Student: The target is a DUF3969 family protein from Hymenobacter: MSAPFRLVLDASSYKQLVLALSEDASATFLQQPSDLPHHQKELLLSRHQAEAILDALEDLLCIKGITNGEINAYGMWLEPLINLINEPLQD

The starting nanobody, numbered sequentially like the target, is: QVQLVESGGGLVQPRGSLRLSCAASGFTFSIYLMSWYRQAPGKEREMVSTISPKRGYTNYSDSVKGRFTISRDNAKNTVYLHMNSLKPEDTAVYYCNARRYGDNPWGQGTQVTVSS

A model of the two together, with the target as the first chain:
Amino acid sequence: MSAPFRLVLDASSYKQLVLALSEDASATFLQQPSDLPHHQKELLLSRHQAEAILDALEDLLCIKGITNGEINAYGMWLEPLINLINEPLQD
Amino acid sequence: QVQLVESGGGLVQPRGSLRLSCAASGFTFSIYLMSWYRQAPGKEREMVSTISPKRGYTNYSDSVKGRFTISRDNAKNTVYLHMNSLKPEDTAVYYCNARRYGDNPWGQGTQVTVSS
């Protein structure tokens, strides 16, 4: 039993997540969201899957989200997604 | 109370080495992206190196690549900068920075002086 993680995103954040991870092998399960009211998407993830997404996003922030020591537009685009996934994993 | 405290600075000869440390407290260190910056007199603060929270992916400025190594120890809430092959142009105050969405604390800095 390893799918306790319910991730709910608006449609634009879901598209951002899919685009950010488009070349990551761990992203294949992102292709199967459920639709919810009010333009939201639901992903049911194992803890391992959620941790893999978080790790990949944090690496992208380090690799692409910082220019000349400042968080750039790409990094500001990523940070809300990182926080959405990281907060429930702290439990 | 959030704190970042740098240490390990000093006076060193060219081609020498130093290790800087930054001890963190008052926040969940393991989820923050950690960075070293430096500021020489009369210049703007510039990024030196950055390390991601969990897997430790790193980013270096071109001026320090191959000479400096950033590392972190999440059990000790500490980030390090190992500086090798030091040059006079590395003379600066070195600052530790932590970053997470909406939160960006800084340390007070430690002086590194490389004699010319």
């Amino acid at each position: 039993m390893s799918a306790p993680f319910r991730l709910v995103l608006d449609a634009s954040s879901y598209k951002q997540l899919v685009l950010a991870l488009s070349e990551d092998a761990s992203a294949t399960f992102l292709q199967q969201p459920s639709d919810l009211p009010h333009h939201q998407k639901e992903l049911l993830l194992s803890r391992h899957q959620a941790e893999a997404i978080l790790d990949a996003l944090e690496d992208l922030l380090c690799i692409k989200g910082i220019t000349n020591g400042e968080i750039n537009a790409y990094g500001m685009w990523l940070e809300p997604l990182i926080n959405l996934i990281n907060e429930p994993l702290q439990d | 109370q959030v704190q970042l405290v740098e240490s390990g600075g000093g006076l060193v000869q060219p081609r020498g080495s130093l290790r800087l440390s930054c001890a963190a407290s008052g926040f969940t260190f393991s989820i923050y992206l950690m960075s070293w910056y430096r500021q020489a007199p009369g210049k703007e603060r510039e990024m030196v190196s950055t390390i991601s929270p969990k897997r430790g992916y790193t980013n270096y400025s071109d001026s320090v690549k191959g000479r400096f190594t950033i590392s972190r120890d999440n059990a000790k809430n500490t980030v390090y900068l190992h500086m090798n092959s030091l040059k006079p142009e590395d003379t600066a105050v070195y600052y530790c920075n932590a970053r997470r969405y909406g939160d960006n604390p800084w340390g007070q800095g430690t002086q590194v002086t490389v004699s010319s």

Tutor: All structures and outcomes here are computed predictions, not experimental measurements.

Student: The first round is P53I, in CDR2, where the proline rests against target Glu58. True or false: it costs predicted binding.

Tutor: True, binding is predicted to fall, and no reliable pose emerges. Proline's rigid ring may shape this loop.

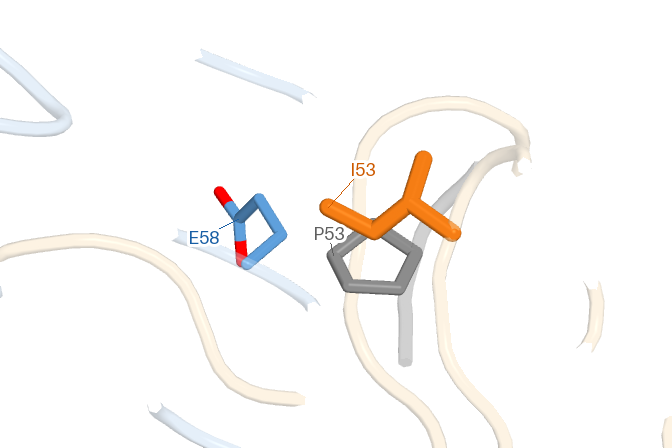
P53I near target Glu58, with the old side chain gray, the new orange and target residues blue. Only one of the repeated predictions is pictured each time, with dashes for its possible hydrogen bonds; the discussion ignores those that don't recur across predictions.

Student: In CDR3, Tyr101 lies against target Asn83. Tighter or looser after Y101F?

Tutor: Neither, in the prediction. Phenylalanine keeps that contact, so the hydroxyl seems dispensable. The parent sequence stays.

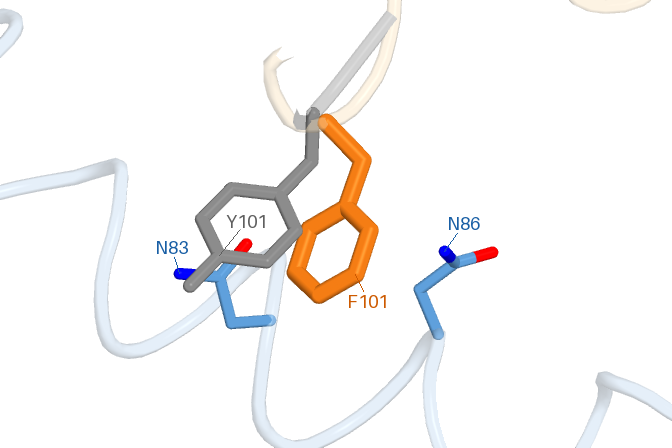
Y101F near target Asn83 and Asn86, with the old binder laid onto the new pose.

Student: Ser52 in CDR2 hydrogen-bonds to target Asp59 and touches Cys62. Which binds more tightly, S52G or the parent sequence?

Tutor: The parent sequence is predicted to. The variant's placement is uncertain, perhaps because glycine has no hydroxyl to offer the aspartate.

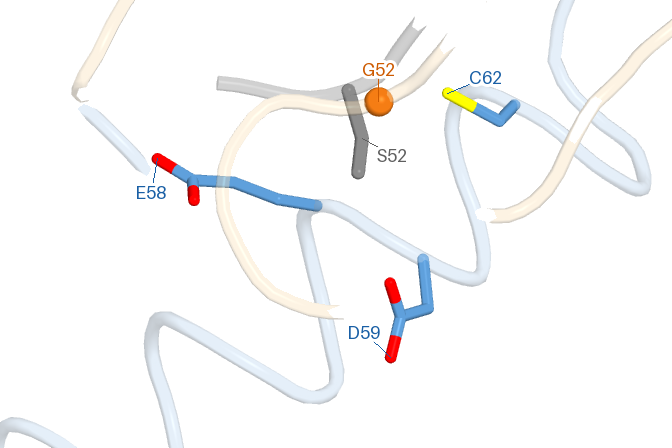
S52G near target Glu58, Asp59 and Cys62.

Student: Arg55, also in CDR2, meets target Asp55 and forms a salt bridge with Asp59. Would binding be better or worse after R55E?

Tutor: Worse, by prediction, with no dependable pose. Those aspartates probably repel a glutamate.

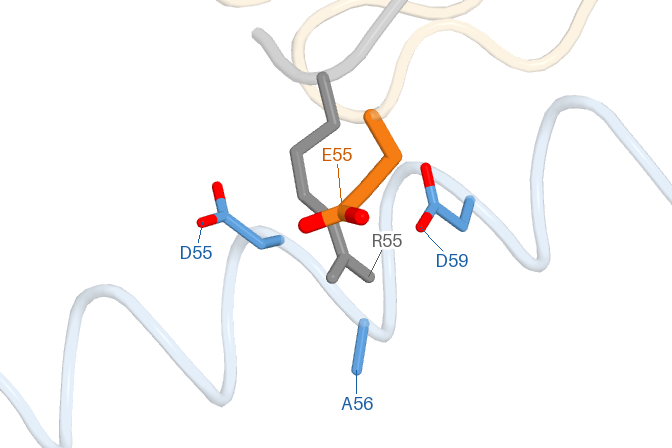
R55E near target Asp55, Ala56 and Asp59.

Student: Ile51 in CDR2 only grazes target Cys62. How is binding affected by I51P?

Tutor: Negatively, the prediction says, and the complex is poorly defined. So faint a contact hardly explains that; proline may distort the strand leading into the loop.

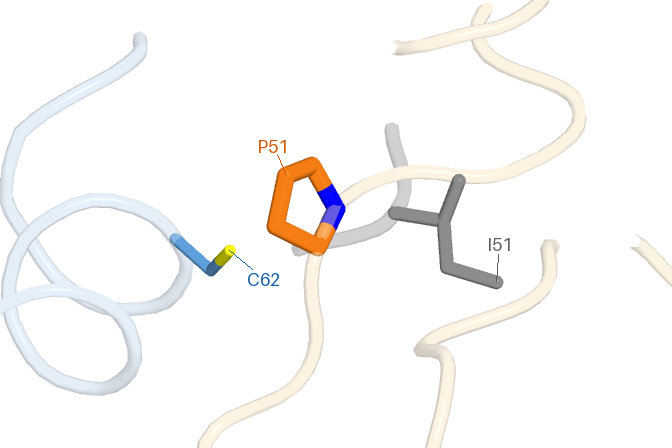
I51P near target Cys62.

Student: Tell me if L33M with S52P compromises binding. Leu33 in CDR1 nestles against target Leu61, Cys62 and Ile66, while Ser52 bonds to Asp59.

Tutor: Yes, predicted binding suffers, and no convincing pose forms. Proline cannot donate serine's hydrogen bond, but either mutation could be responsible.

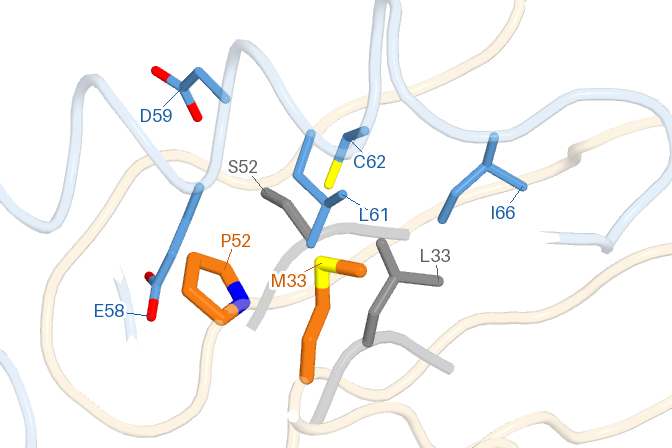
L33M and S52P near target Glu58, Asp59, Leu61, Cys62 and Ile66.

Student: L33W changes that same leucine, and R99M replaces a CDR3 arginine touching target Ile71. True or false: together they cost binding.

Tutor: True, a loss is predicted, with the binder's position unresolved. Tryptophan may be too bulky, though the two effects cannot be separated.

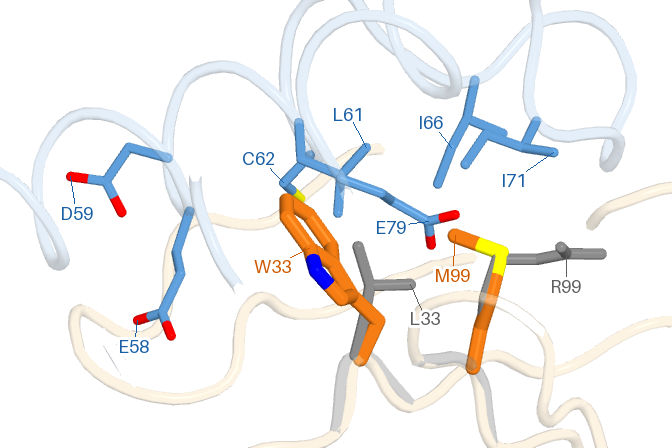
L33W and R99M laid onto the earlier pose, near target Glu58, Leu61, Cys62, Ile66, Ile71 and Glu79.

Student: Thr58 in CDR2 just brushes target Cys62. Tighter or looser after T58Q?

Tutor: Neither, as modelled. Glutamine makes no lasting contact, suggesting a peripheral position. A salt bridge appears between binder Arg100 and target Glu58 without evident benefit, and the parent sequence stays.

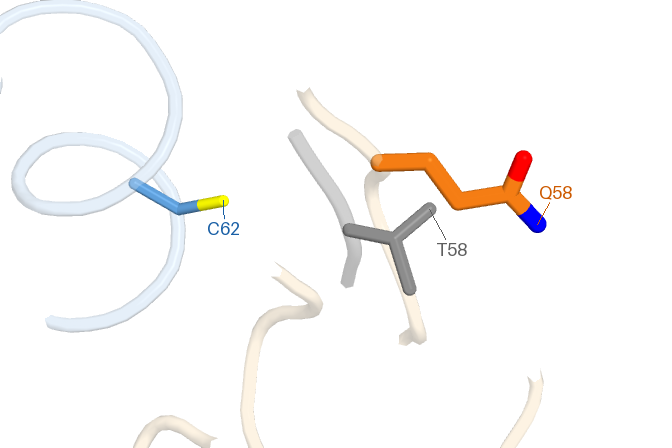
T58Q near target Cys62.

Student: In the parent sequence, Arg100 of CDR3 scarcely reaches target Asn83 and Asn86. Which binds more tightly, R100T or the parent?

Tutor: R100T, by a large predicted margin, so it becomes the parent sequence. Threonine hydrogen-bonds to target Glu58, packs against it and Ile82, and bonds through its backbone to Asn86. Binder Leu33 also gains a backbone bond to Glu58. A short polar side chain probably lets the surfaces settle closer.

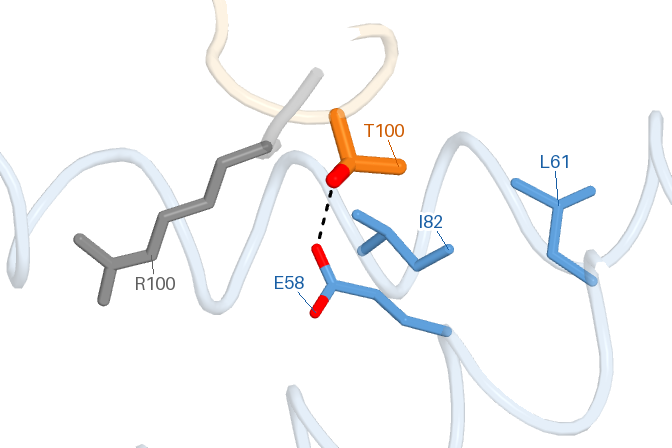
R100T near target Glu58, Leu61 and Ile82, with the old binder laid onto the new pose.

Student: Lys54 in CDR2 touches target Asp55, and Gly102 in CDR3 skims Asn86 and Gln90. Would binding be better or worse with K54R and G102A?

Tutor: Better, by prediction, and both enter the parent sequence. Arg54 forms salt bridges with target Glu51 and Asp55, while Ala102's backbone bonds to Gln90. Arginine's broad charged tip plausibly suits the acidic patch, but neither mutation can claim the credit alone.

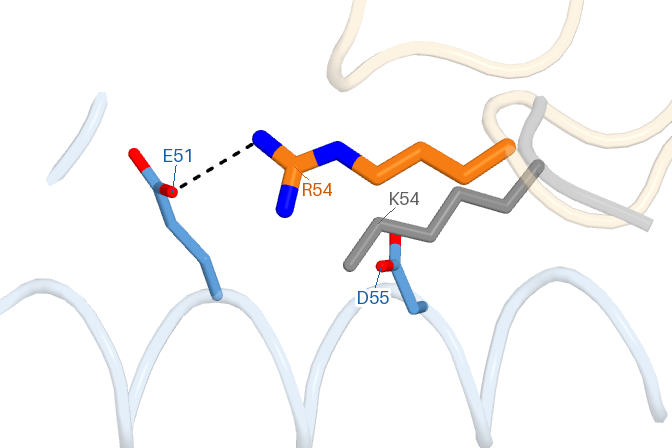
K54R near target Glu51 and Asp55.

Student: Asn59 in CDR2 hydrogen-bonds to the target backbone at Cys62 and Ile66. How is binding affected by N59G?

Tutor: Very negatively, in the prediction. Glycine loses both bonds and hardly reaches Cys62, suggesting the amide is an anchor.

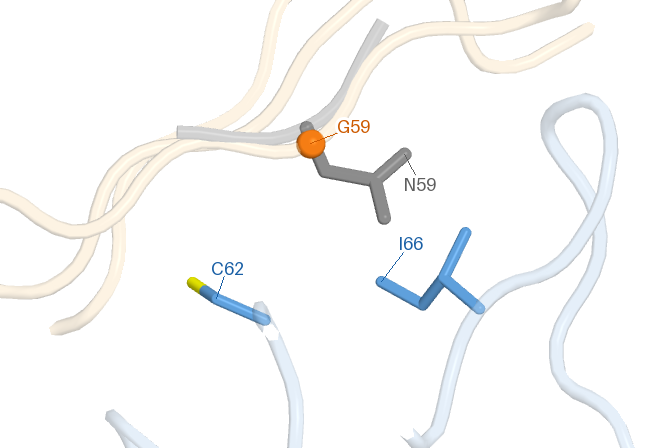
N59G near target Cys62 and Ile66.

Student: Leu33 now contacts target Glu58, Leu61 and Cys62, while Arg99 touches Ile71 and pairs with Glu79. Tell me if L33I with R99Y compromises binding.

Tutor: Yes, the predicted loss is large, and the pose shifts. Ile33 loses the backbone bond to Glu58. Tyr99 trades the salt bridge for a hydrogen bond and touches Leu61, Ile66 and Ile71, so broader contact need not help. This pair alone cannot assign blame.

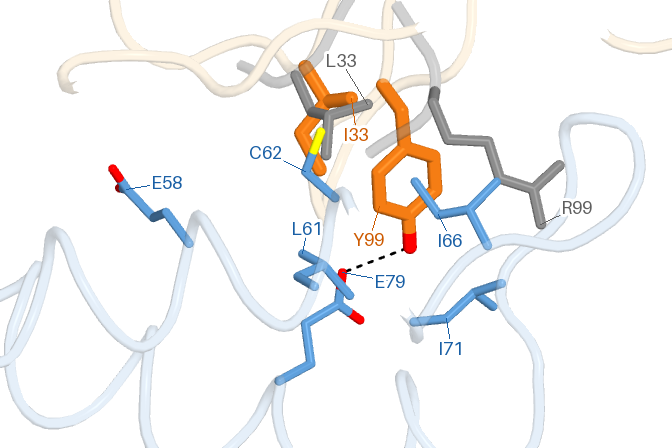
L33I and R99Y near target Glu58, Leu61, Cys62, Ile66, Ile71 and Glu79, with the old binder laid onto the new pose.

Student: Tyr32 in CDR1 hydrogen-bonds to target Asn86. True or false: Y32S costs binding.

Tutor: False; predicted binding is retained. Serine only grazes target Glu58 and Gln90, and Ala102 loses its bond to Gln90, but binder Thr28 picks up bonds there, perhaps compensating. The parent sequence is unchanged.

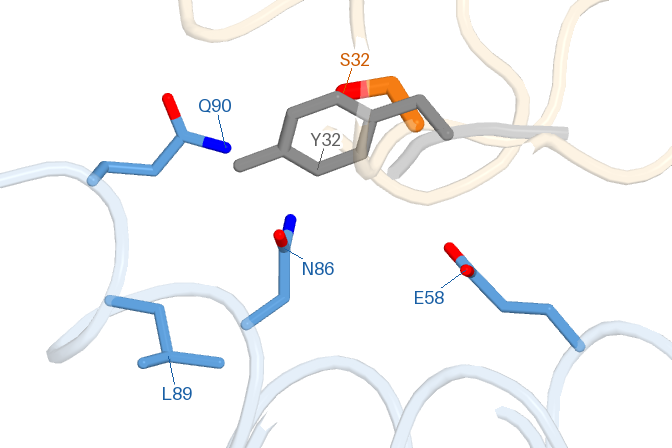
Y32S near target Glu58, Asn86, Leu89 and Gln90.

Student: Tighter or looser after L33I alone, replacing the leucine against target Glu58, Leu61 and Cys62?

Tutor: Much looser, as modelled, so this mutation suffices for a large loss. Isoleucine keeps Leu61 and Cys62 but loses Glu58. The pose shifts, separating binder Tyr32 from target Asn86 and binder Met47 from target Ile66. Branching next to the backbone probably fits poorly here.

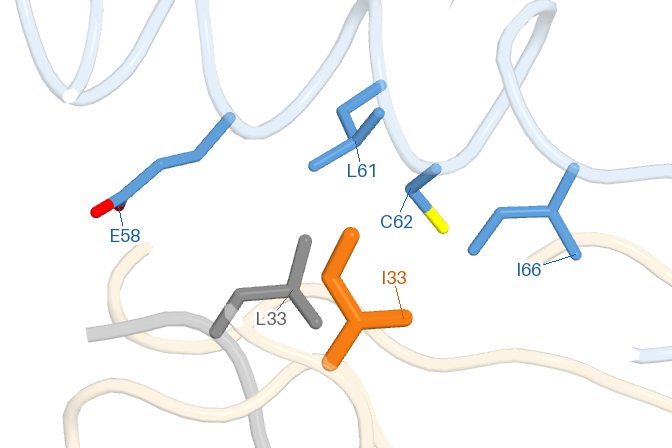
L33I near target Glu58, Leu61, Cys62 and Ile66.

Student: Tyr57 in CDR2 lies against target Asp59 and Ile63. Which binds more tightly, Y57S or the parent sequence?

Tutor: Y57S is predicted to, and it joins the parent sequence. Serine keeps Ile63 and adds a hydrogen bond to Asp59. Binder Arg55 loses its salt bridge there but packs against target Ala56 and Asp59, and Arg54 gains a backbone bond to Asp55. The smaller residue may let the loop sit closer.

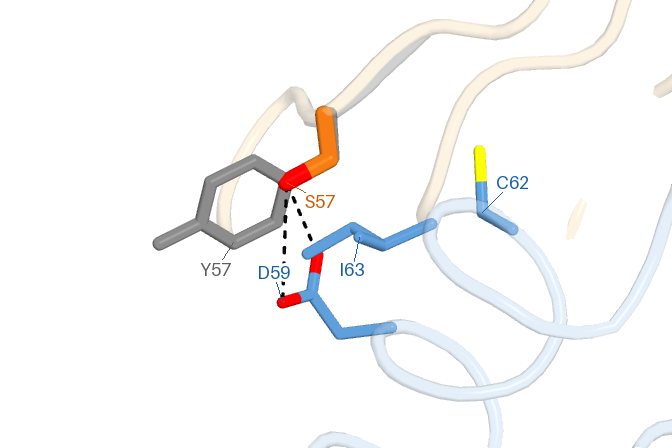
Y57S near target Asp59, Cys62 and Ile63.

Student: Thr100 bonds to target Glu58 and touches Ile82. Would binding be better or worse after T100G?

Tutor: Worse, the prediction indicates. Glycine makes a backbone bond to target Asn86 but loses both side-chain contacts. Threonine's advantage therefore seems to involve its hydroxyl and methyl as well as its small size.

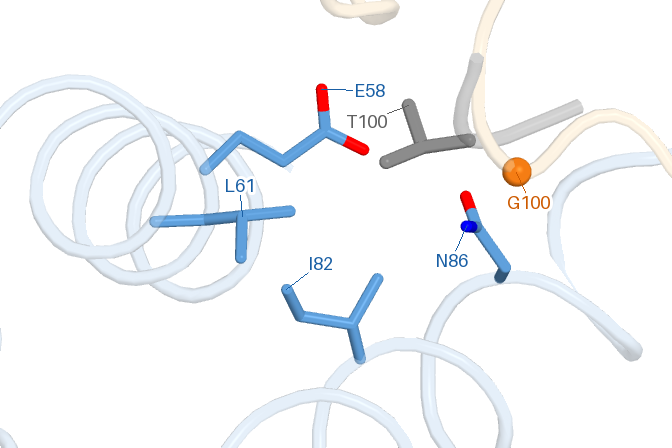
T100G near target Glu58, Leu61, Ile82 and Asn86.

Student: How is binding affected by N59E, at the asparagine bonded to the backbone of target Cys62 and Ile66?

Tutor: Negatively, as computed. Glutamate still touches Ile66 but, like glycine, makes neither bond. It probably fails because it cannot donate hydrogen bonds to backbone carbonyls.

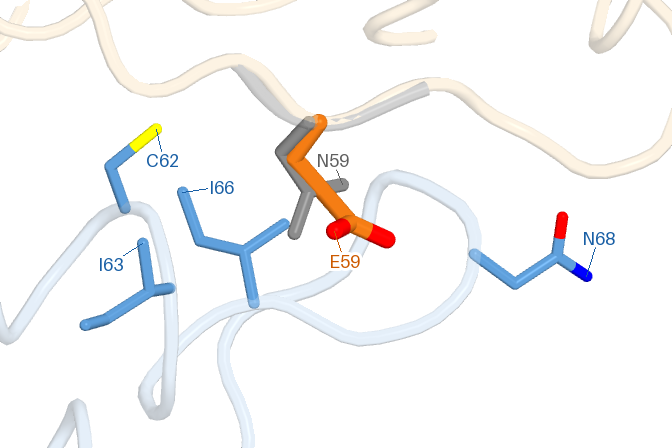
N59E near target Cys62, Ile63, Ile66 and Asn68.

Student: Arg55 now forms salt bridges with target Asp24 and Asp55, and touches Ala56 and Asp59. Tell me if R55K compromises binding.

Tutor: Yes, predicted binding drops. Lysine pairs only with Asp59. Positive charge alone seems insufficient; arginine's wider tip can span separate aspartates.

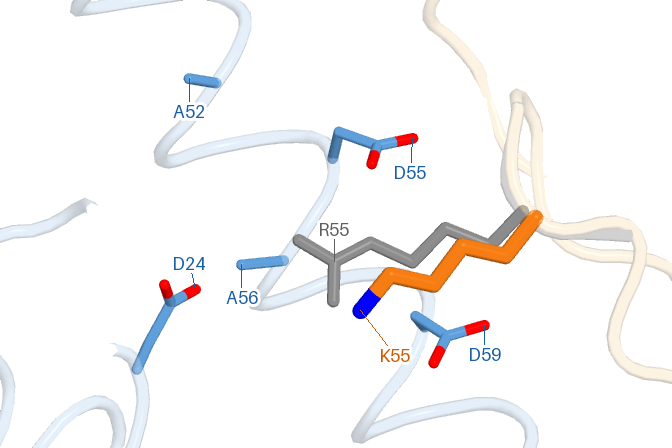
R55K near target Asp24, Ala52, Asp55, Ala56 and Asp59.

Student: Arg54 pairs with target Glu51 and bonds through its backbone to Asp55, while Arg99 meets Ile71 and Glu79. True or false: R54P with R99K costs binding.

Tutor: True, the predicted loss is large, with no trustworthy pose. Proline removes both a charge and a backbone donor, which may explain it, though lysine could contribute.

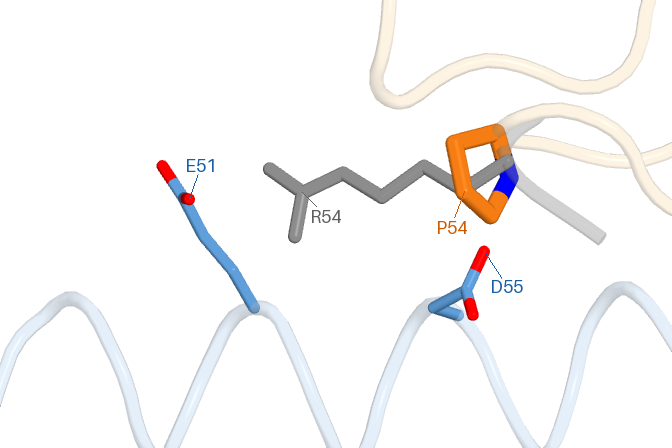
R54P laid onto the earlier pose, near target Glu51 and Asp55.

Student: Which design comes out best?

Tutor: The one carrying K54R, Y57S, R100T and G102A, predicted to bind far better than the start, with a confidently modelled interface: QVQLVESGGGLVQPRGSLRLSCAASGFTFSIYLMSWYRQAPGKEREMVSTISPRRGSTNYSDSVKGRFTISRDNAKNTVYLHMNSLKPEDTAVYYCNARTYADNPWGQGTQVTVSS

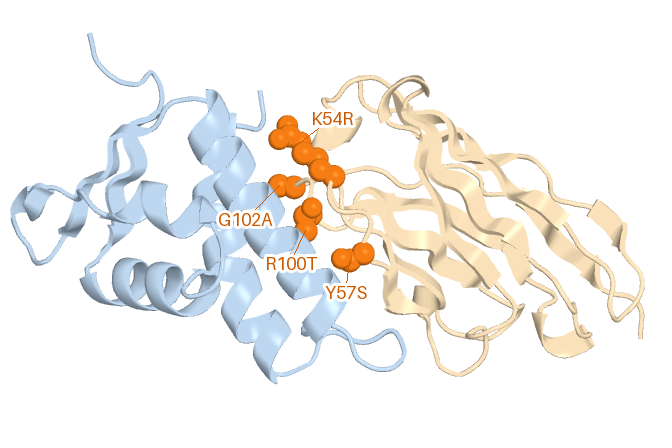
The final complex, target pale blue and binder pale orange, with side chains that differ from the start as orange spheres.

Student: What does this target want from a binder?

Tutor: The predictions favor a close fit along its acidic helix. Binder arginines at 54 and 55 engage target Glu51, Asp55 and Asp24. Small hydroxyl-bearing residues suit the other acids: Ser52 and Ser57 for target Asp59, and Thr100 for Glu58. Binder Leu33 covers target Leu61 and Cys62, while binder Asn59 donates bonds to the backbone at Cys62 and Ile66. Binder Pro53 and Arg99 are worth keeping, although Arg99 is never changed alone. Binder positions 32, 58 and 101 tolerate the substitutions tried.

On the binder, the predictions argue against isoleucine at 33, glutamate at 55 or 59, lysine at 55, proline at 51, and glycine in place of the hydrogen-bonding side chains at 52, 59 and 100.